The target is a DUF222 domain-containing protein from Mycolicibacterium fluoranthenivorans.

Target sequence: MGPPSETELAWAIVEHATTHLTFRKRSEICMHIGAGDARLAIEIVLKSYVAAQRVLPGYLAAGAHAWIACYSGNVDEPRIRRLIHDATSTPATSEEH

Starting antibody Fv (heavy chain H: and light chain L:, each numbered sequentially; target residues carry no prefix): VH: EVQLQQSGAELVKPGASVKLSCTASGFDIKYYFMHWVKQRPEKGLEWIGRIFPGDGDTKYDPKFQDKATITADTSSNTAYLQLSSLTSEDTAVYYCAGSGFRPISYWGQGTTLTVSS VL: DIQMTQSPASLSASVGETVTITCRASGNIYDNLAWYQQKQGKSPQLLVYNANNLEDGVPSRFSGSGSGTQYSLKINSLQPEDFGSYYCQHDLPNYYTFGGGTKLEIK

Predicted starting complex, target first:
Amino acid sequence: MGPPSETELAWAIVEHATTHLTFRKRSEICMHIGAGDARLAIEIVLKSYVAAQRVLPGYLAAGAHAWIACYSGNVDEPRIRRLIHDATSTPATSEEH
Amino acid sequence: EVQLQQSGAELVKPGASVKLSCTASGFDIKYYFMHWVKQRPEKGLEWIGRIFPGDGDTKYDPKFQDKATITADTSSNTAYLQLSSLTSEDTAVYYCAGSGFRPISYWGQGTTLTVSS
Amino acid sequence: DIQMTQSPASLSASVGETVTITCRASGNIYDNLAWYQQKQGKSPQLLVYNANNLEDGVPSRFSGSGSGTQYSLKINSLQPEDFGSYYCQHDLPNYYTFGGGTKLEIK
Repeated sequence: MGPPSETELAWAIVEHATTHLTFRKRSEICMHIGAGDARLAIEIVLKSYVAAQRVLPGYLAAGAHAWIACYSGNVDEPRIRRLIHDATSTPATSEEH
Repeated sequence: EVQLQQSGAELVKPGASVKLSCTASGFDIKYYFMHWVKQRPEKGLEWIGRIFPGDGDTKYDPKFQDKATITADTSSNTAYLQLSSLTSEDTAVYYCAGSGFRPISYWGQGTTLTVSS
Repeated sequence: DIQMTQSPASLSASVGETVTITCRASGNIYDNLAWYQQKQGKSPQLLVYNANNLEDGVPSRFSGSGSGTQYSLKINSLQPEDFGSYYCQHDLPNYYTFGGGTKLEIK
């Protein structure tokens, strides 16, 4: 089992995120995957975790970690790493207040 | 077919160190998390830590931070667990395990470590 | 750090009975919970992921439920091969914690 494809990662995250996505948002993300823009789909679905106060599970974080390695040297890499970091962090407000 | 093959049983004296190995086939560890799990006789499972071999990033349960060192060699597709300053409490079966697009789902056969004077 | 409290620690039941094992997290784990079965002398095997998704090849008499901090594994109509130990585990990105385990024994 080699490196995960961008499309495979996108579908796996959408499957997990279904419990917090609206039908309309899920349809938008699936449309981007179908149009061959899996990177954009991944970015949108990762942002949805912060908005929903959910956390990407460890097994998908591993896939995201492997995926971002393909962006070494890319001007967008720091922004995408921040999206992954934010989606994998427990919400700061989950403790108090 | 994914297989995780662990090194053989170890009998060591207190105070020594040991390095356990786990070689994967059908599974390129460079792209996935590799985990180590401890199970003492008649006890439950304890997560020790994990590594992402592609960049060497590690995380540990705090209670193992000063006991365990997890490393990997992507060229040999092998993960390692080094345990230092062994005591009788380190006597256990140690599992290596990996995840794909599932939580931890590939498990090695376990390595029995016995620490005895 | 999130602690996982699993109950009961041991359970005696007969073939054909229905049993429920529970797992409580000390904080929200966002449905990122897995269940494992370990038969004596064997490596653990994944049964359920994401709280309620059944792993391929696992019999449909197993089901997971729960959300937030409270989760359950239900086994309908116990079979002889279901006896062994069961563990819950949260699957958060930076650390992983197993529950204390439940030993399911034949009555």

All structures and binding changes here were computed, not measured.

## Candidate 1: H:D55N

H:D55, in CDR-H2, hydrogen-bonded to the target's H65. With H:D55N, the binder was predicted to grip the target about as well as before. Asparagine made no steady contact, suggesting that this bond contributed little. The starting design remained the running best.

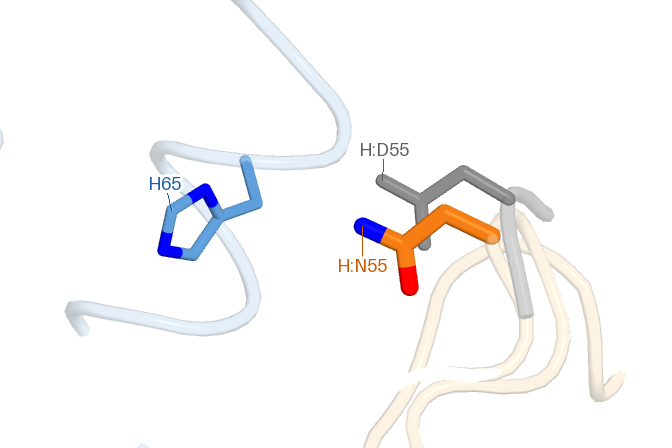
H:D55N beside H65, with the old side chain in gray, the new one in orange and target residues in blue. Throughout, dashed lines are the polar contacts of just the one model drawn; some don't hold up in repeat predictions, and the text doesn't count them.

## Candidate 2: H:G100F

H:G100, in CDR-H3, only grazed M1 and Y59. H:G100F left the modelled complex about as stable. The ring packed against M1 while H:Y106 lost its contact there, perhaps an even trade. The mutation was not kept.

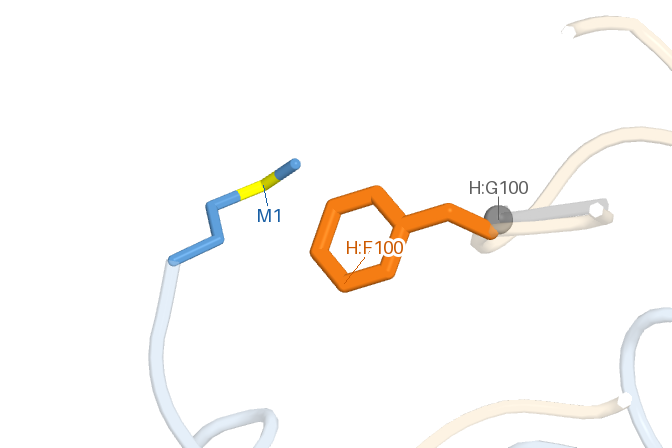
H:G100F near M1.

## Candidate 3: H:D57S/L:N32M

H:D57 had no steady partner, whereas L:N32, in CDR-L1, hydrogen-bonded to H16 and the V55 backbone and rested against P57. The H:D57S/L:N32M variant, as modelled, was a far weaker binder and was dropped. It had no reliable placement on the target. Methionine cannot reproduce asparagine's hydrogen bonding, a plausible cause, though neither mutation was tested alone.

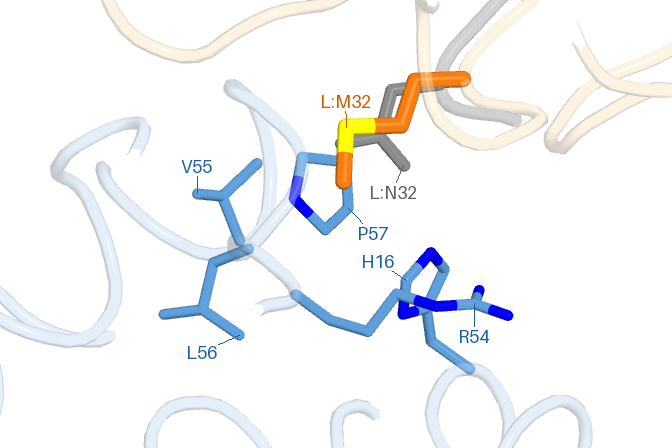
L:N32M with H16 and R54 through P57.

## Candidate 4: L:Y30L

L:Y30, in CDR-L1, packed against V55 and P91, and its backbone hydrogen-bonded to R54. With L:Y30L, the predicted grip was far worse. Leucine touched R54 and V55 but lost P91 and the hydrogen bond, while H:F27 and H:Y106 left M1. It may have been a poor substitute for tyrosine's long, flat side chain, and was discarded.

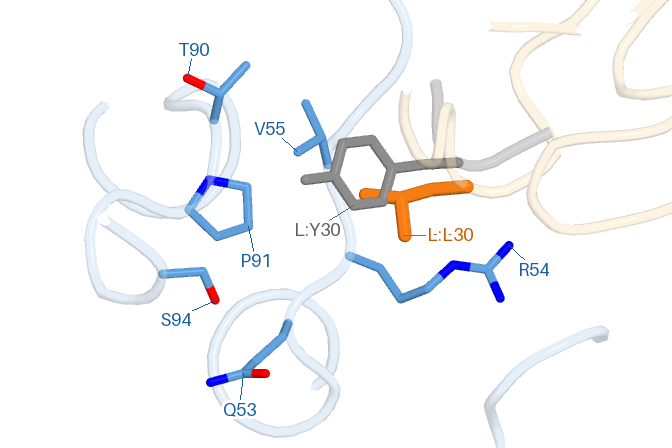
L:Y30L among R54, V55, T90 and P91.

## Candidate 5: L:N32D

L:N32D replaced the amide that bonded to H16 and V55 with a similarly sized carboxylate. The predicted outcome was a more stable complex, making this the running best.

Aspartate kept the H16 bond and P57 packing but gave up V55. Its negative charge may have suited the histidine better. The heavy chain's contacts also shifted: H:F33 gained H65, H:F101 gained G63 and H:D55 formed a salt bridge with R81, while H:G26, H:F27 and H:D28 released M1.

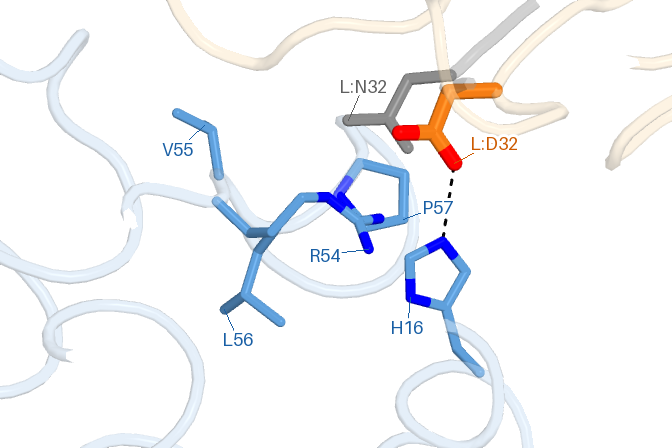
L:N32D with H16, V55 and P57.

## Candidate 6: H:S99Q

H:S99, in CDR-H3, only brushed A62. Modelled with the target, the H:S99Q variant appeared to bind more strongly and became the running best. Glutamine packed against G58, and L:N50 gained packing with Y59. The longer side chain probably filled space over the helix, where glycine leaves the backbone exposed.

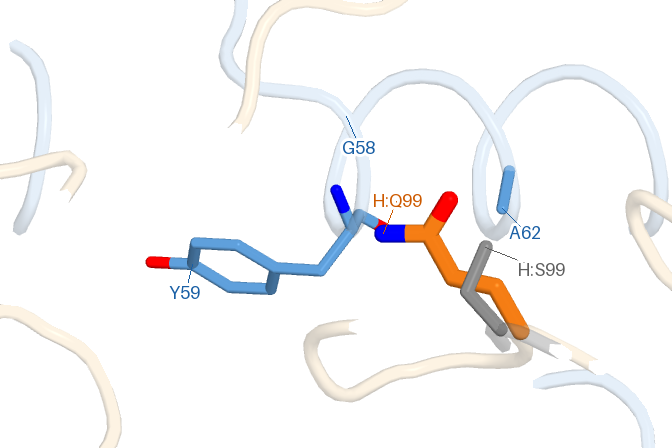
H:S99Q beside G58, Y59 and A62.

## Candidate 7: H:G100N

H:G100 now lay at the fringe of Y59 and A62. With H:G100N, the computed grip was about the same. Asparagine made equally faint contact, so, like phenylalanine, it seemed tolerated without adding anything. Glycine stayed.

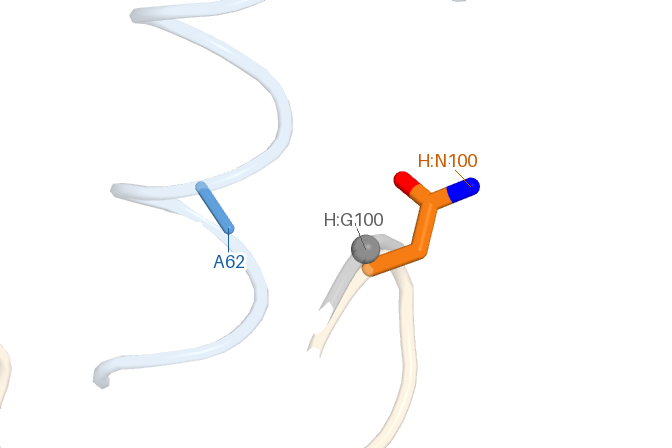
H:G100N near A62.

## Candidate 8: H:F101W/L:L92D

H:F101, in CDR-H3, packed against P4, L9, A12, L60 and G63, and L:L92, in CDR-L3, against V55. Together, H:F101W/L:L92D stabilized the predicted complex and became the running best.

Tryptophan lay against P4, E8, A12 and G63, while L:D92 hardly reached the target. H:R102 gained a salt bridge with E8, H:I104 met M1 and H:D57 met H65, although H:D55 lost R81. The broader ring may have fitted well between the target's helices, but the gain cannot be assigned to either mutation alone.

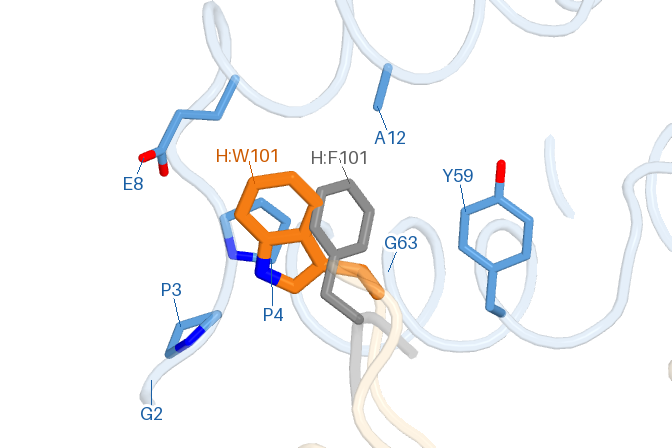
H:F101W among P4, E8, A12 and G63.

## Candidate 9: L:D91I

L:D91, in CDR-L3, packed against P57 and G58. Its backbone bonded to that of G58, and its side chain to the backbone of G58 and Y59. The L:D91I variant was a far weaker binder in the model and was set aside.

Isoleucine retained P57 and the backbone bond but lost the side-chain bonds; H:Q99 and H:I104 also lost packing. G58 and Y59 begin a helix, where exposed backbone NH groups typically welcome a carboxylate. A hydrocarbon probably left them unsatisfied.

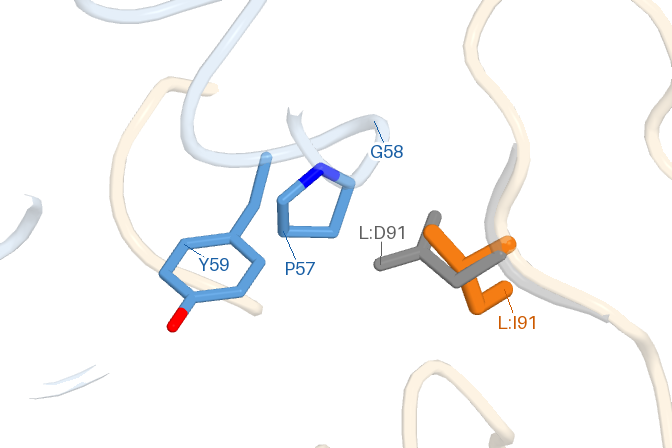
L:D91I at P57, G58 and Y59.

## Candidate 10: H:W101Y/L:D91E

H:W101 covered P4, E8, A12 and G63, and L:D91 held the start of the G58 helix. With H:W101Y/L:D91E, the binder was expected to grip far worse, and the pair was rejected.

Tyrosine touched only P4, and the H:R102 salt bridge disappeared. Glutamate preserved the hydrogen bonds but lost packing against P57 and G58. Reduced ring coverage, an overlong acid or both could have been responsible.

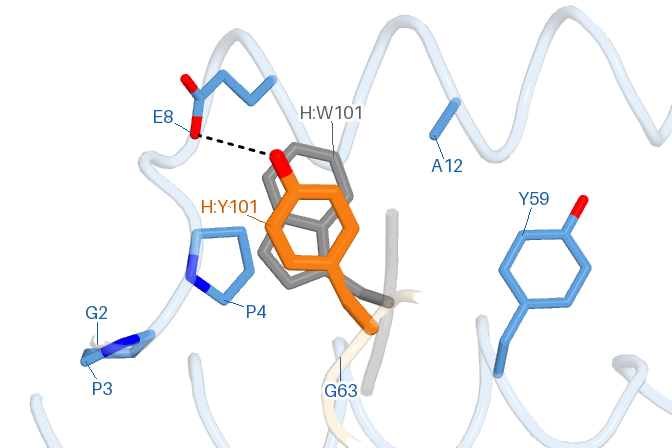
H:W101Y with P4, E8, A12 and G63.

## Candidate 11: L:D31N/L:D32P

L:D31 had no lasting contact, while L:D32 bonded to H16 and packed against P57. L:D31N/L:D32P greatly destabilized the computed complex and was not kept.

L:N31 still found no partner. Proline retained P57 but lost H16, and H:Q99 and L:Y49 lost contact with Y59, despite new heavy-chain contacts with A69 and R81. The missing H16 bond or a constrained loop seemed the likeliest cause, though L:D31N may have contributed.

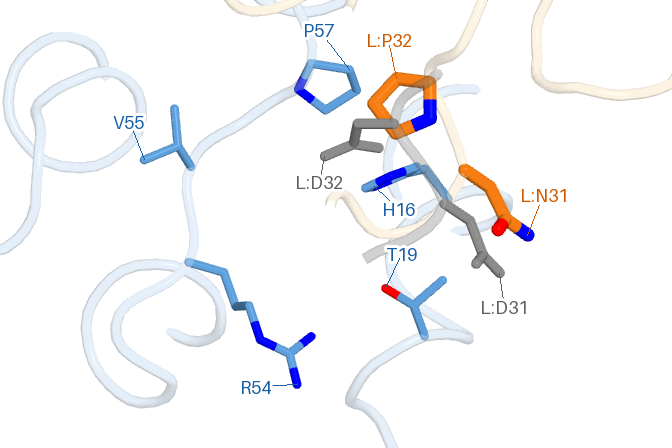
L:D31N/L:D32P near H16, V55 and P57.

## Candidate 12: H:F33I/H:W101L

H:F33, in CDR-H1, lay against A61, A62 and H65, and H:W101 spanned P4, E8, A12 and G63. Modelled in the complex, H:F33I/H:W101L appeared to bind far more weakly and was dropped. No dependable pose emerged, so contacts could not explain the result. Replacing both rings with smaller, branched side chains may have removed too much packing surface.

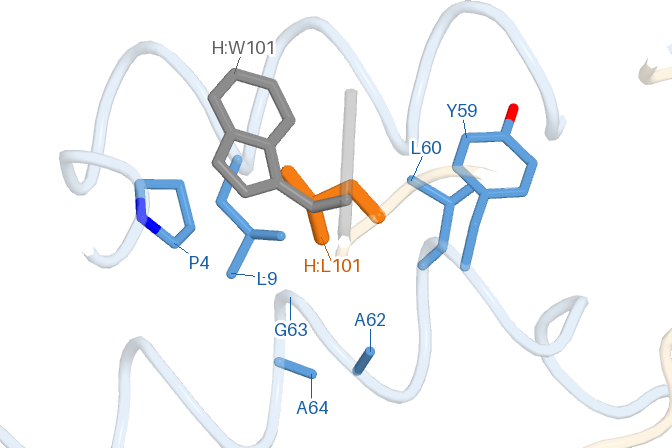
H:W101L laid onto the earlier design's pose, near P4, L9, L60 and G63.

## Candidate 13: L:D91T

L:D91T put a short hydroxyl side chain in place of the carboxylate bonded to G58 and Y59. The predicted grip was far worse, and aspartate stayed. Threonine kept only the backbone bond to G58. L:P93 gained L56, but H:Q99, H:W101 and H:I104 all lost packing. Polarity alone was apparently not enough here.

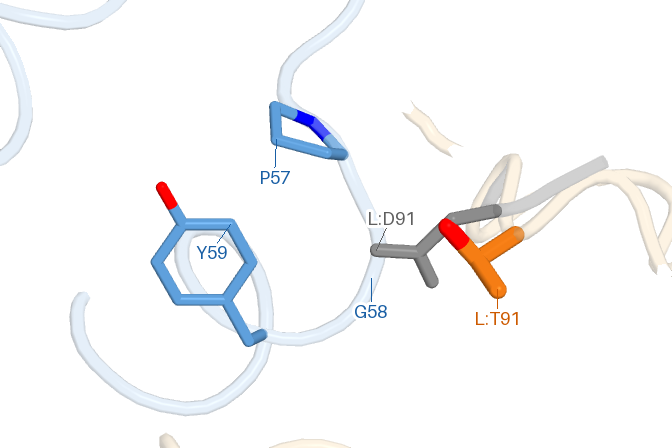
L:D91T beside P57, G58 and Y59.

## Candidate 14: H:R102G/L:Y30F

H:R102, in CDR-H3, formed a salt bridge with E8 and packed against M1; L:Y30 now leaned on R54. The computed outcome of H:R102G/L:Y30F was a much less stable complex, so neither was carried forward.

Phenylalanine kept R54, but glycine only skimmed Y59. H:W101 gained L9, while H:Q99 and H:P103 lost Y59 and H:I104 lost M1. Removing arginine's charge and loosening the loop offered the readiest explanation, although tyrosine's hydroxyl could also have mattered.

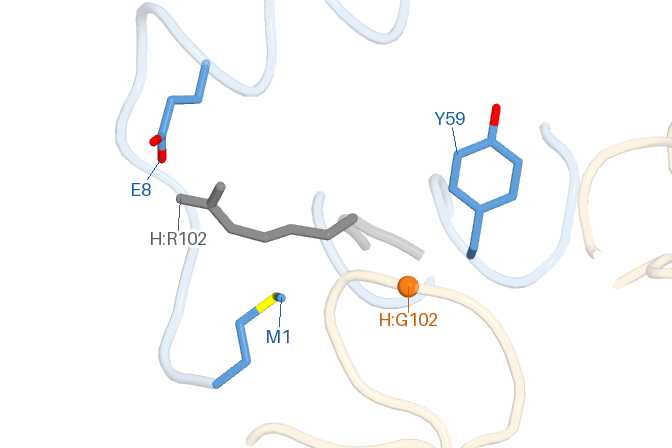
H:R102G with M1, E8 and Y59.

## Candidate 15: L:D91R

L:D91R exchanged the short acid at G58 and Y59 for a long, positive side chain. The modelled variant was a far weaker binder and was discarded. Only its backbone bond to G58 survived. H:D55 regained R81, but H:Y31, H:Y32 and H:D57 lost contacts. Arginine, a hydrogen-bond donor, was probably ill suited to facing backbone NH groups.

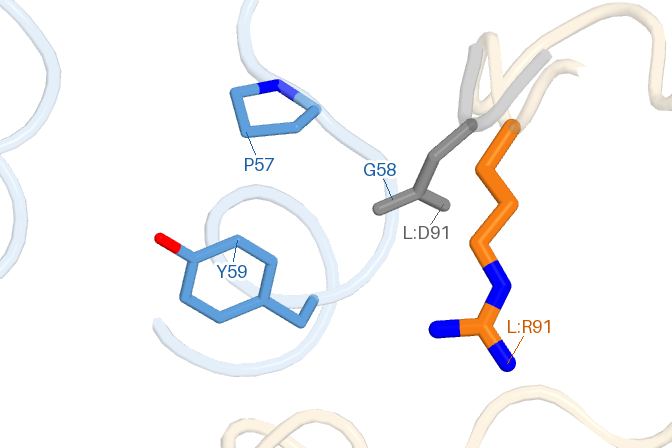
L:D91R against P57, G58 and Y59.

## The overall best design

Candidate 8 was the overall best, carrying H:S99Q/H:F101W/L:N32D/L:L92D. It had a confidently modelled interface and was predicted to bind far better than the starting design.

Final sequence: VH: EVQLQQSGAELVKPGASVKLSCTASGFDIKYYFMHWVKQRPEKGLEWIGRIFPGDGDTKYDPKFQDKATITADTSSNTAYLQLSSLTSEDTAVYYCAGQGWRPISYWGQGTTLTVSS VL: DIQMTQSPASLSASVGETVTITCRASGNIYDDLAWYQQKQGKSPQLLVYNANNLEDGVPSRFSGSGSGTQYSLKINSLQPEDFGSYYCQHDDPNYYTFGGGTKLEIK

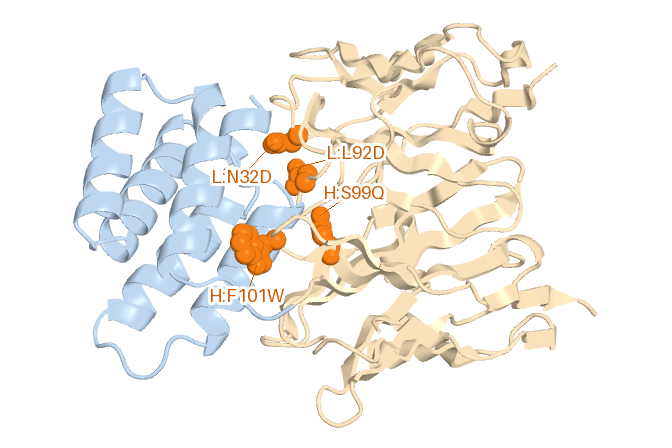
The final complex, with the target in pale blue, the binder in pale orange and side chains that differ from the start as orange spheres.

## What the target wants

The predictions favored short acids at two light-chain positions: L:D91 against the backbone of G58 and Y59, and L:D32 against H16. They also favored H:Q99 reaching over G58 and Y59, and tyrosine at L:30 beside R54. With less certainty, because these positions changed only in pairs, they favored a broad ring at H:101 across P4, E8, A12 and G63, arginine at H:102 opposite E8, and an aromatic at H:33 against A61, A62 and H65.

H:55 and H:100 tolerated the mutations tried without predicted benefit. The changes to avoid were hydrophobic, hydroxyl or positive replacements for L:D91, leucine at L:30 and, more tentatively, nonpolar residues at L:32, smaller side chains at H:33 and H:101, and glycine at H:102.